# Designing a minibinder against Essential recombination function protein

The site on Essential recombination function protein poses a mixed chemical problem. An exposed strand offers backbone hydrogen bonds and greasy side chains, but charged residues border it, and a nearby helix presents small, mostly polar ones. The 63-residue minibinder met this surface with a strand and two helices.

All structures and binding changes here were computed by a model that judges predicted interfaces, and none was measured.

Target sequence: MGDIHKKLQKIQCRLKTPKSRWSKFGKYWYRSLEDIYEAAKPLLDEQGLLLILEDKIVIIGGRIYVKATAILQDVEDGGAISTTAYAREEENRKGMDSSQITGATSSYARKYALSSLFLLDDSKDADTDEYKGNETVSEQEAKKLCSLMRKKGMTEQEITEWGNNMGLKSFYEITRRQYVETLKVLGLE

Starting binder sequence: ELEVEFDVNNFNPEELVKEIRRLAKESGMSKEELKKLLERLKKVFKEYGIDEDIDEAFEEVLE

Folding the sequences together gives this model.
């Protein structure tokens, strides 16, 4: 009887879905619904679990929501656990970053339900994945960034000063985090 | 507050019409307010691929 809870606990401890996508419009790092699906699949397979998403469209007080229920079910004994989450329909989705998922209301509701079920941090977050963010970018990426900065009209002195303000002895020491932040601040994405 | 739910996996346009008419009547919604709600609601149904089936239902609601 406790097998579904033990299996869920294993997923909660092992599932890694770093916030590796950047939203230009919202100016934050996030994980997509697809990222969660792909990361979860091998664990679901290993544990003999189904994951079912059921959505309903709900109107409460004149406001429209998607209600998503994430159901984790054992394929052999049928033991199940579920979590429900809501996402509100938002009128100002026009102008959203093209990298954002189609069907944003349904995707957010499902993300919230899965985040609750799998104990993921679903808050909007400016942090990068710490391990990848601390790695130095490739020499080619560093050269490309400098080229983009020059194309935007920055002088060599301004580029050098930018690197100095980030604590860089050489621009080739720029980390992934610093690279992405530089693109973000300068609007070069 | 009034709450109405629609199951996207078992879409039933006749039930949709009945529930929206009930919602509009019980909430005292004007026809103009109802049209705005239906336009917003259509966008959400479209996320599930339910857009052509919905047009006839919404025309019936507005009658």
């Amino acid at each position: 009887m406790g097998d579904i809870h033990k299996k869920l606990q294993k997923i909660q401890c092992r599932l890694k879905t770093p916030k590796s996508r950047w939203s230009k419009f919202g100016k934050y790092w996030y994980r997509s619904l697809e990222d969660i699906y792909e990361a979860a699949k091998p664990l679901l397979d290993e544990q003999g679990l189904l994951l079912i998403l059921e959505d309903k469209i709900v109107i409460i007080g004149g406001r429209i929501y998607v209600k998503a229920t994430a159901i984790l079910q054992d394929v052999e004994d049928g033991g199940a656990i579920s979590t429900t989450a809501y996402a509100r329909e938002e009128e100002n989705r026009k102008g959203m970053d093209s990298s954002q998922i189609t069907g944003a209301t349904s995707s957010y509701a499902r993300k919230y339900a899965l985040s609750s079920l799998f104990l993921l941090d679903d808050s909007k977050d400016a942090d990068t994945d710490e391990y990848k963010g601390n790695e130095t970018v490739s020499e080619q990426e560093a050269k490309k960034l400098c080229s983009l900065m020059r194309k935007k009209g920055m002088t060599e002195q301004e580029i050098t000063e930018w690197g100095n303000n980030m604590g860089l002895k050489s621009f080739y020491e720029i980390t992934r985090r610093q690279y992405v932040e530089t693109l973000k601040v300068l609007g070069l994405e | 507050e009034l709450e109405v739910e629609f199951d996207v996996n078992n879409f039933n346009p006749e039930e949709l019409v009945k529930e929206i008419r009930r919602l509009a009547k019980e909430s005292g919604m004007s026809k103009e307010e109802l049209k705005k709600l239906l336009e917003r609601l259509k966008k959400v149904f479209k996320e599930y691929g339910i857009d052509e089936d919905i047009d006839e239902a919404f025309e019936e609601v507005l009658e």

Each design was compared with the parent, the best design up to that point.

## 1. E1→S and L23→Y

Binder E1, at the chain's tip, lay against target I60, and L23, in the first helix, touched target I59. The calculation favored the pair, which became the parent.

S1 made no lasting contact, while Y23 kept I59 and added a hydrogen bond to the backbone of target G62. A ring with a hydroxyl plausibly suits this junction of greasy strand and loop, though neither mutation was tested alone.

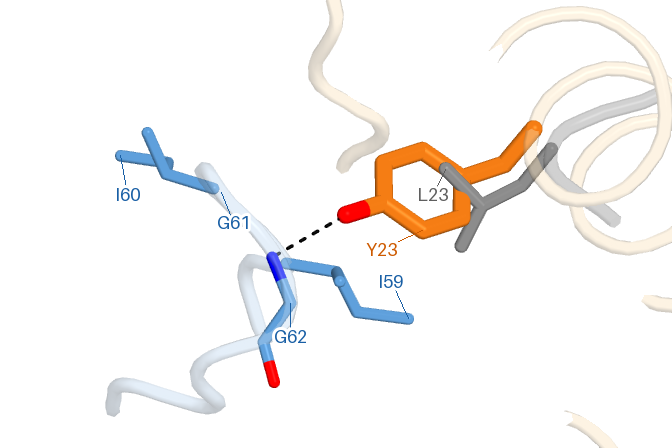
L23→Y near target I59, I60, G61 and G62, with the old side chain gray, the new one orange and target residues blue. Here and below, any dashes link polar atoms that lie close in one sampled model; only those that persist from model to model count as bonds in the text.

## 2. F6→W

F6, in the binder's strand, formed a backbone hydrogen bond with target I57 and rested against I57 and I59. The calculation was indifferent to the change, and the parent stayed.

W6 reproduced these contacts, so the larger ring apparently found nothing more to grip.

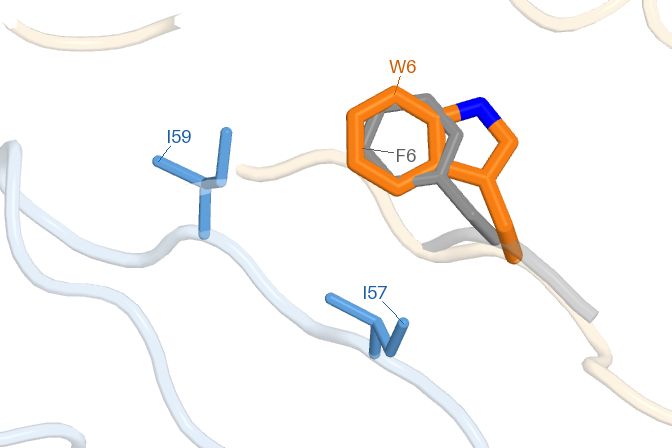
F6→W beside target I57 and I59.

## 3. E5→R

Binder strand residue E5 touched target K56 and V58 and formed salt bridges with K56 and K67. This design was disfavored and set aside.

R5 still touched K56 but lost V58 and the salt bridges. Placing a positive charge beside the lysines probably replaced attraction with repulsion.

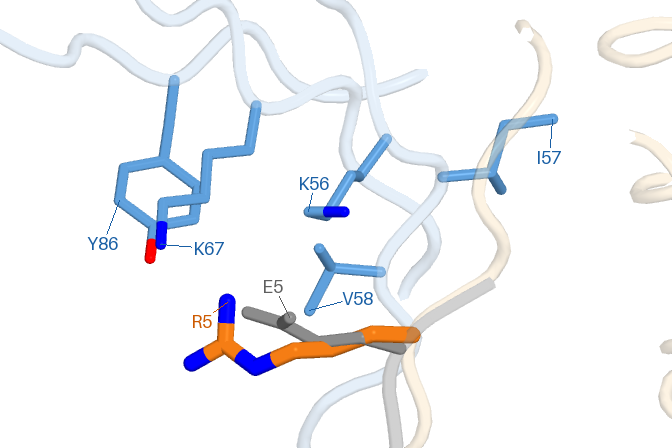
E5→R with target K56, V58 and K67.

## 4. E5→A and R40→K

E5 paired with the target's lysines, while R40, in the binder's second helix, bonded to the G62 backbone, touched I64 and formed a salt bridge with E89. The calculation disfavored the combination.

A5 only grazed target I57 and V58, and K40 paired with E91 instead. Losing the acid is a likely cause, but contacts along the target helix also shifted.

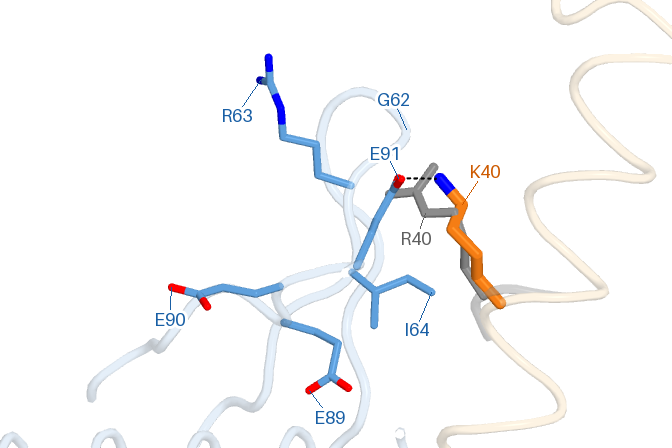
R40→K near target G62, I64, E89 and E91.

## 5. E3→Q

E3, early in the binder's strand, leaned on target I60. The design was neither favored nor disfavored.

Q3 kept that contact, suggesting that the charge contributed little here.

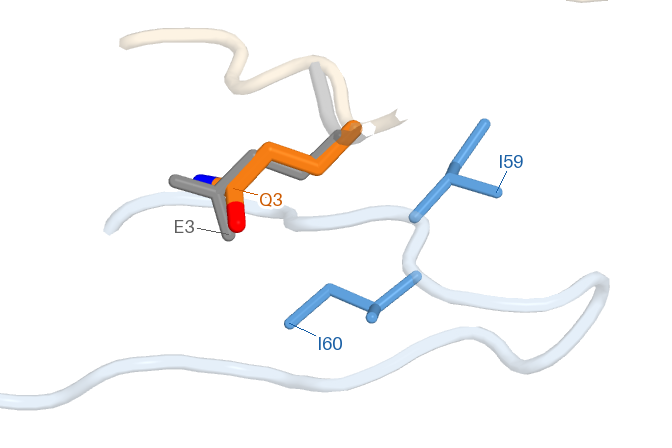
E3→Q beside target I59 and I60.

## 6. E5→D and V8→I

Binder E5 bridged target K56 and K67, and V8, in the following loop, touched target D55 and I57. Together the mutations were disfavored.

I8 preserved the valine's contacts, whereas D5 held only the K56 salt bridge. Aspartate may be too short to serve both lysines, although the isoleucine's share was not isolated.

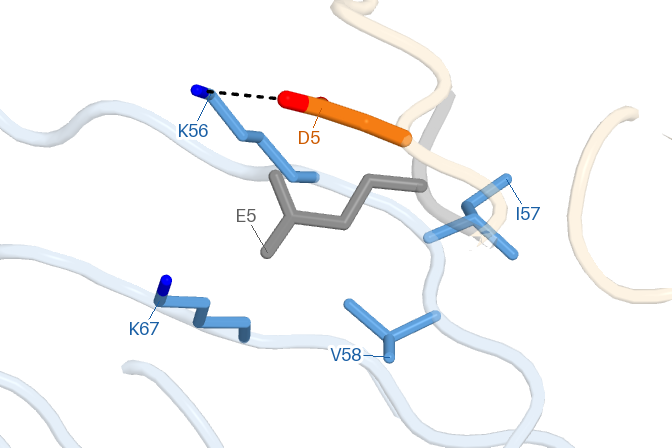
E5→D with target K56, V58 and K67.

## 7. E3→A

This mutation trimmed the binder glutamate lying against target I60. Predicted binding was essentially unchanged.

A3 only brushed target I59 and I60, so the original side-chain contact seemed dispensable.

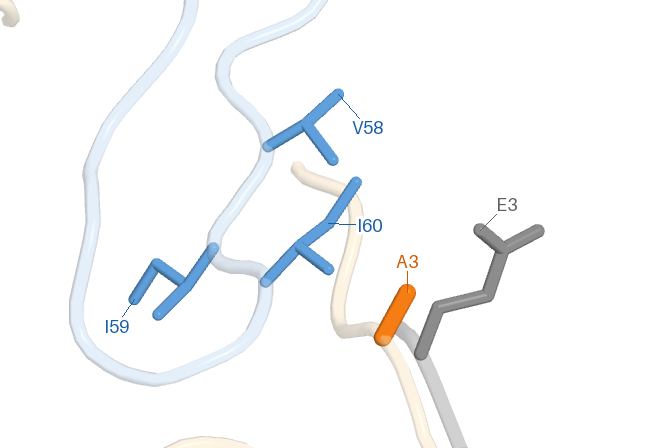
E3→A near target V58, I59 and I60.

## 8. E3→I

A branched hydrocarbon replaced the same glutamate next to target I60. The calculation had no preference, and the parent remained.

I3 touched I60, but matching one greasy side chain with another brought no evident benefit, perhaps because this position is peripheral.

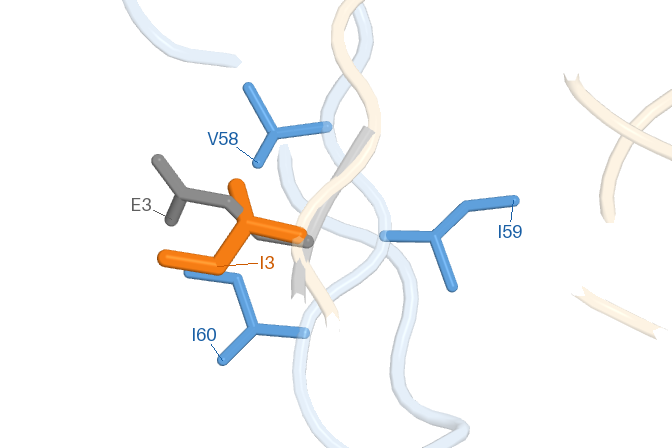
E3→I near target V58, I59 and I60.

## 9. F6→I and Y48→F

Binder F6 covered target I57 and I59. Y48, in the second helix, hydrogen-bonded to target D55 and touched D55, I57, V66 and S106. The design came out level with the parent.

I6 kept the backbone bond and I57 contact but lost I59. F48 retained its neighbors without the hydrogen bond, hinting that the ring mattered more than the hydroxyl.

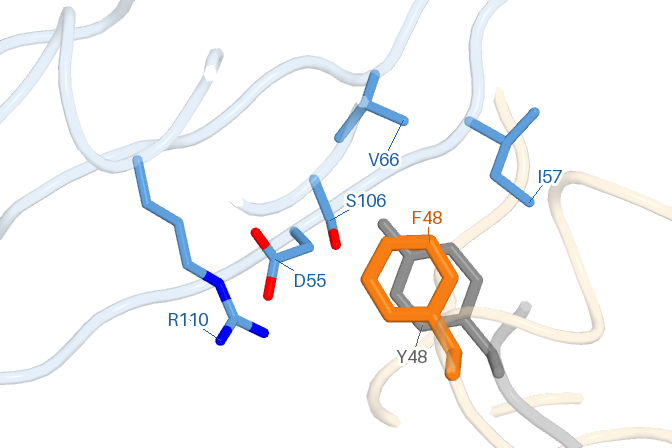
Y48→F among target D55, I57, V66 and S106.

## 10. R40→M

Binder R40 engaged the target's G62 backbone, I64 and E89. Methionine was neither favored nor disfavored.

M40 gave up those contacts and settled against target E91, which also gained a salt bridge from binder K36. The arginine's interactions appeared replaceable.

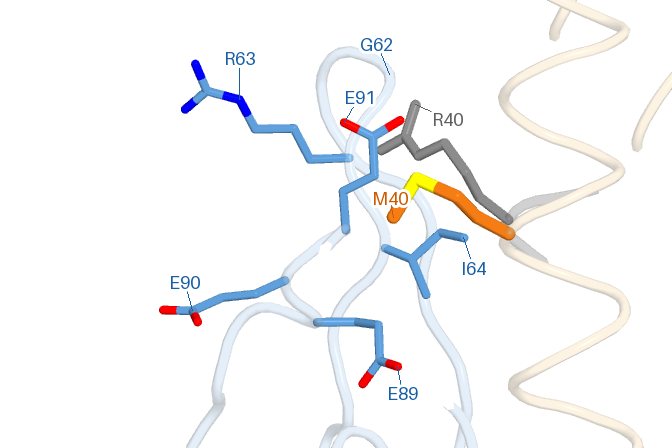
R40→M near target G62, I64, E89 and E91.

## 11. E5→D and R40→H

In the parent, E5 reached target K56, V58 and K67, and R40 reached G62, I64 and E89. The calculation disfavored this pairing.

D5 touched V58 without any salt bridge, and H40 lay against I64, E89 and E91. Since position 40 had tolerated methionine, the shortened acid was the likelier culprit.

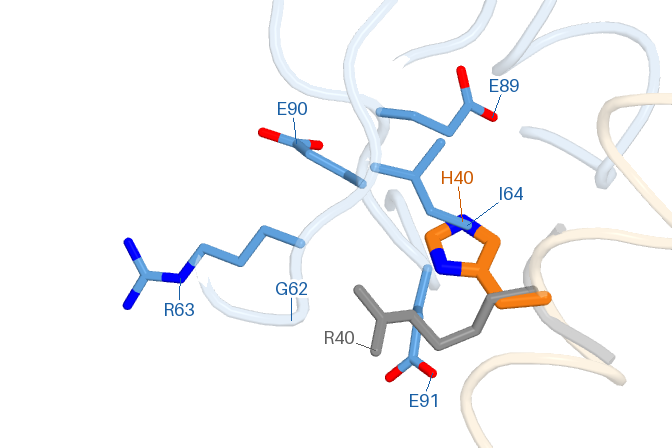
R40→H near target I64, E89 and E91.

## 12. E5→Q and R40→T

These mutations neutralized binder E5, partner of target K56 and K67, and R40, partner of target E89. The result was disfavored.

Q5 touched V58 and hydrogen-bonded to K67, while T40 kept only I64. An amide probably could not substitute for the acid's charge, though threonine may also have cost something.

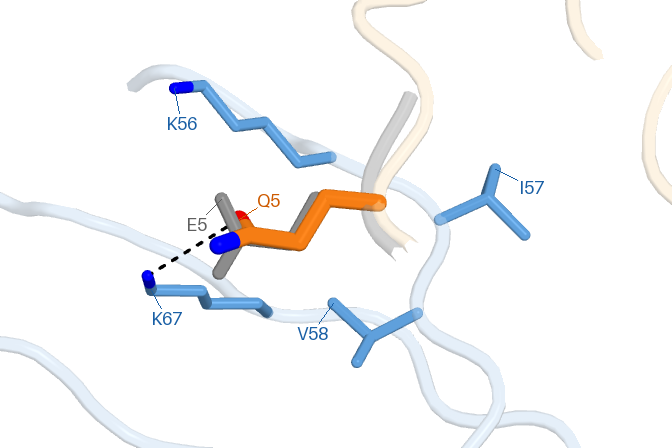
E5→Q with target K56, V58 and K67.

## 13. E47→Y

E47, in the binder's second helix, touched target G103 and T105 and hydrogen-bonded to the backbone of T105 and S106. Tyrosine was favored by the calculation, and this design became the parent.

Y47 lay across target S99, T102 and G103, and binder K43 gained contact with S98. Those small residues likely leave a shallow surface that a flat ring covers well, outweighing the lost hydrogen bonds. Meanwhile, binder R40 exchanged its E89 salt bridge for one with E91.

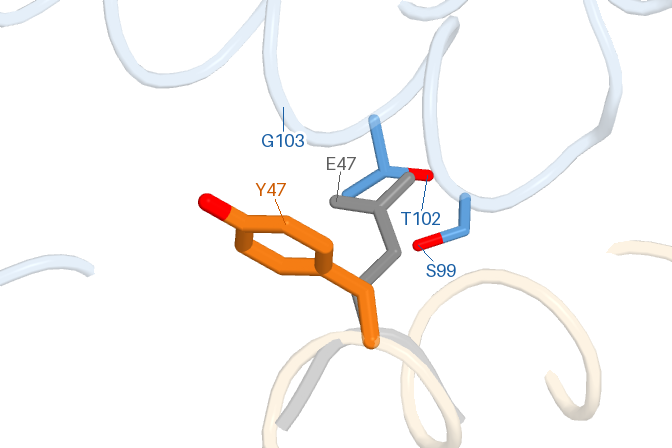
E47→Y near target S99, T102 and G103, with the old binder overlaid on the new pose.

## 14. Y23→Q and Y47→F

Binder Y23 touched target I59 and bonded to the G62 backbone, while Y47 covered S99, T102 and G103. The calculation disfavored the double mutation.

F47 kept the tyrosine's contacts, but Q23 had no persistent partner. This points to the loss of Y23, without ruling out a role for the hydroxyl at 47.

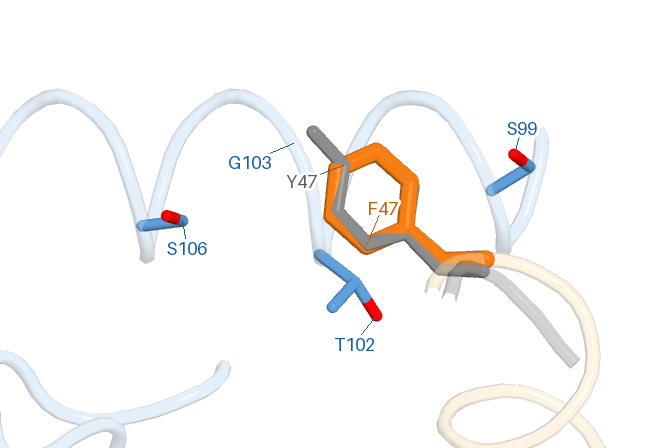
Y47→F beside target S99, T102, G103 and S106.

## 15. L2→M and P13→L

Binder loop residue L2 only skimmed target I59, I60 and G61, and P13, in the first helix, had no regular target contact. Predicted binding hardly moved.

M2 was just as marginal and L13 just as uninvolved, which probably explains the indifference.

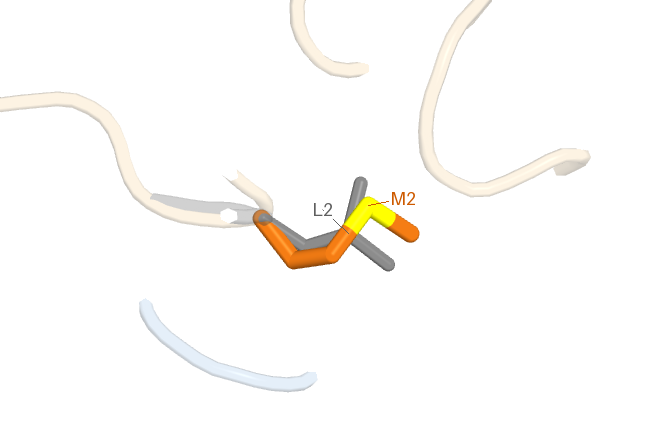
L2→M, with no target residue close enough to be drawn.

## 16. E33→R and R40→E

In the binder's second helix, E33 had no stable target contact, while R40 bonded to the G62 backbone and paired with E91. The calculation preferred neither design, and the parent stayed.

R33 grazed target G62, and E40 touched E91 without a salt bridge. The contacts do not explain why adjacent acids carried no apparent penalty.

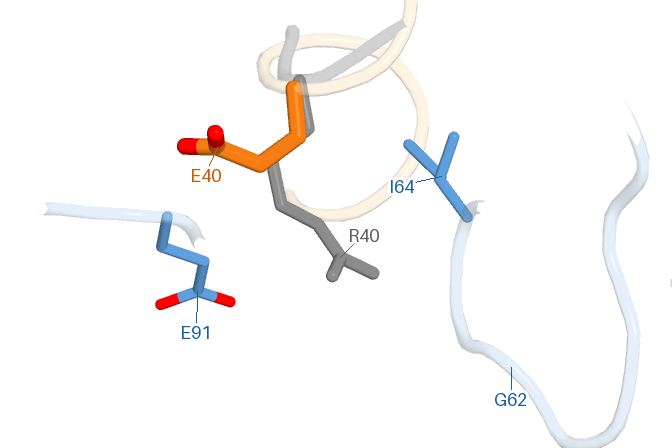
R40→E near target G62, I64 and E91.

## The best design and what the target wants

Design 13, carrying E1→S, L23→Y and E47→Y, was the best. The calculation favored it strongly over the start and predicted its interface with confidence.

Final binder sequence: SLEVEFDVNNFNPEELVKEIRRYAKESGMSKEELKKLLERLKKVFKYYGIDEDIDEAFEEVLE

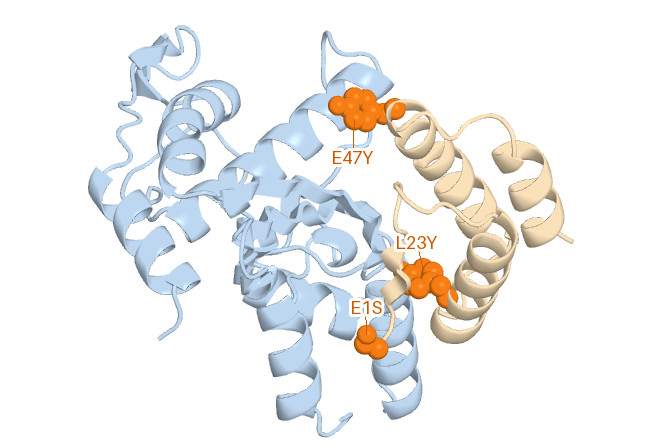
The final complex, with the target pale blue, the binder pale orange and side chains that differ from the start as orange spheres.

The predicted interface rests on backbone pairing of binder V4 and F6 with target I59 and I57. Around it, binder V8, L37, L41, V44 and Y48 cover target I57, I59 and I64 with nonpolar surface, although most of these positions were little explored.

The predictions favor glutamate at binder position 5, facing target K56 and K67, and tyrosine at 47, against the small residues of the target helix. They also favor tyrosine at 23, between target I59 and G62, though that evidence came from paired mutations. Positions 3 and 40 tolerated varied chemistry, and position 6 accepted other large hydrophobic residues.

Above all, the predictions argue against reversing, removing or shortening the acid at position 5, since every design that altered it was disfavored.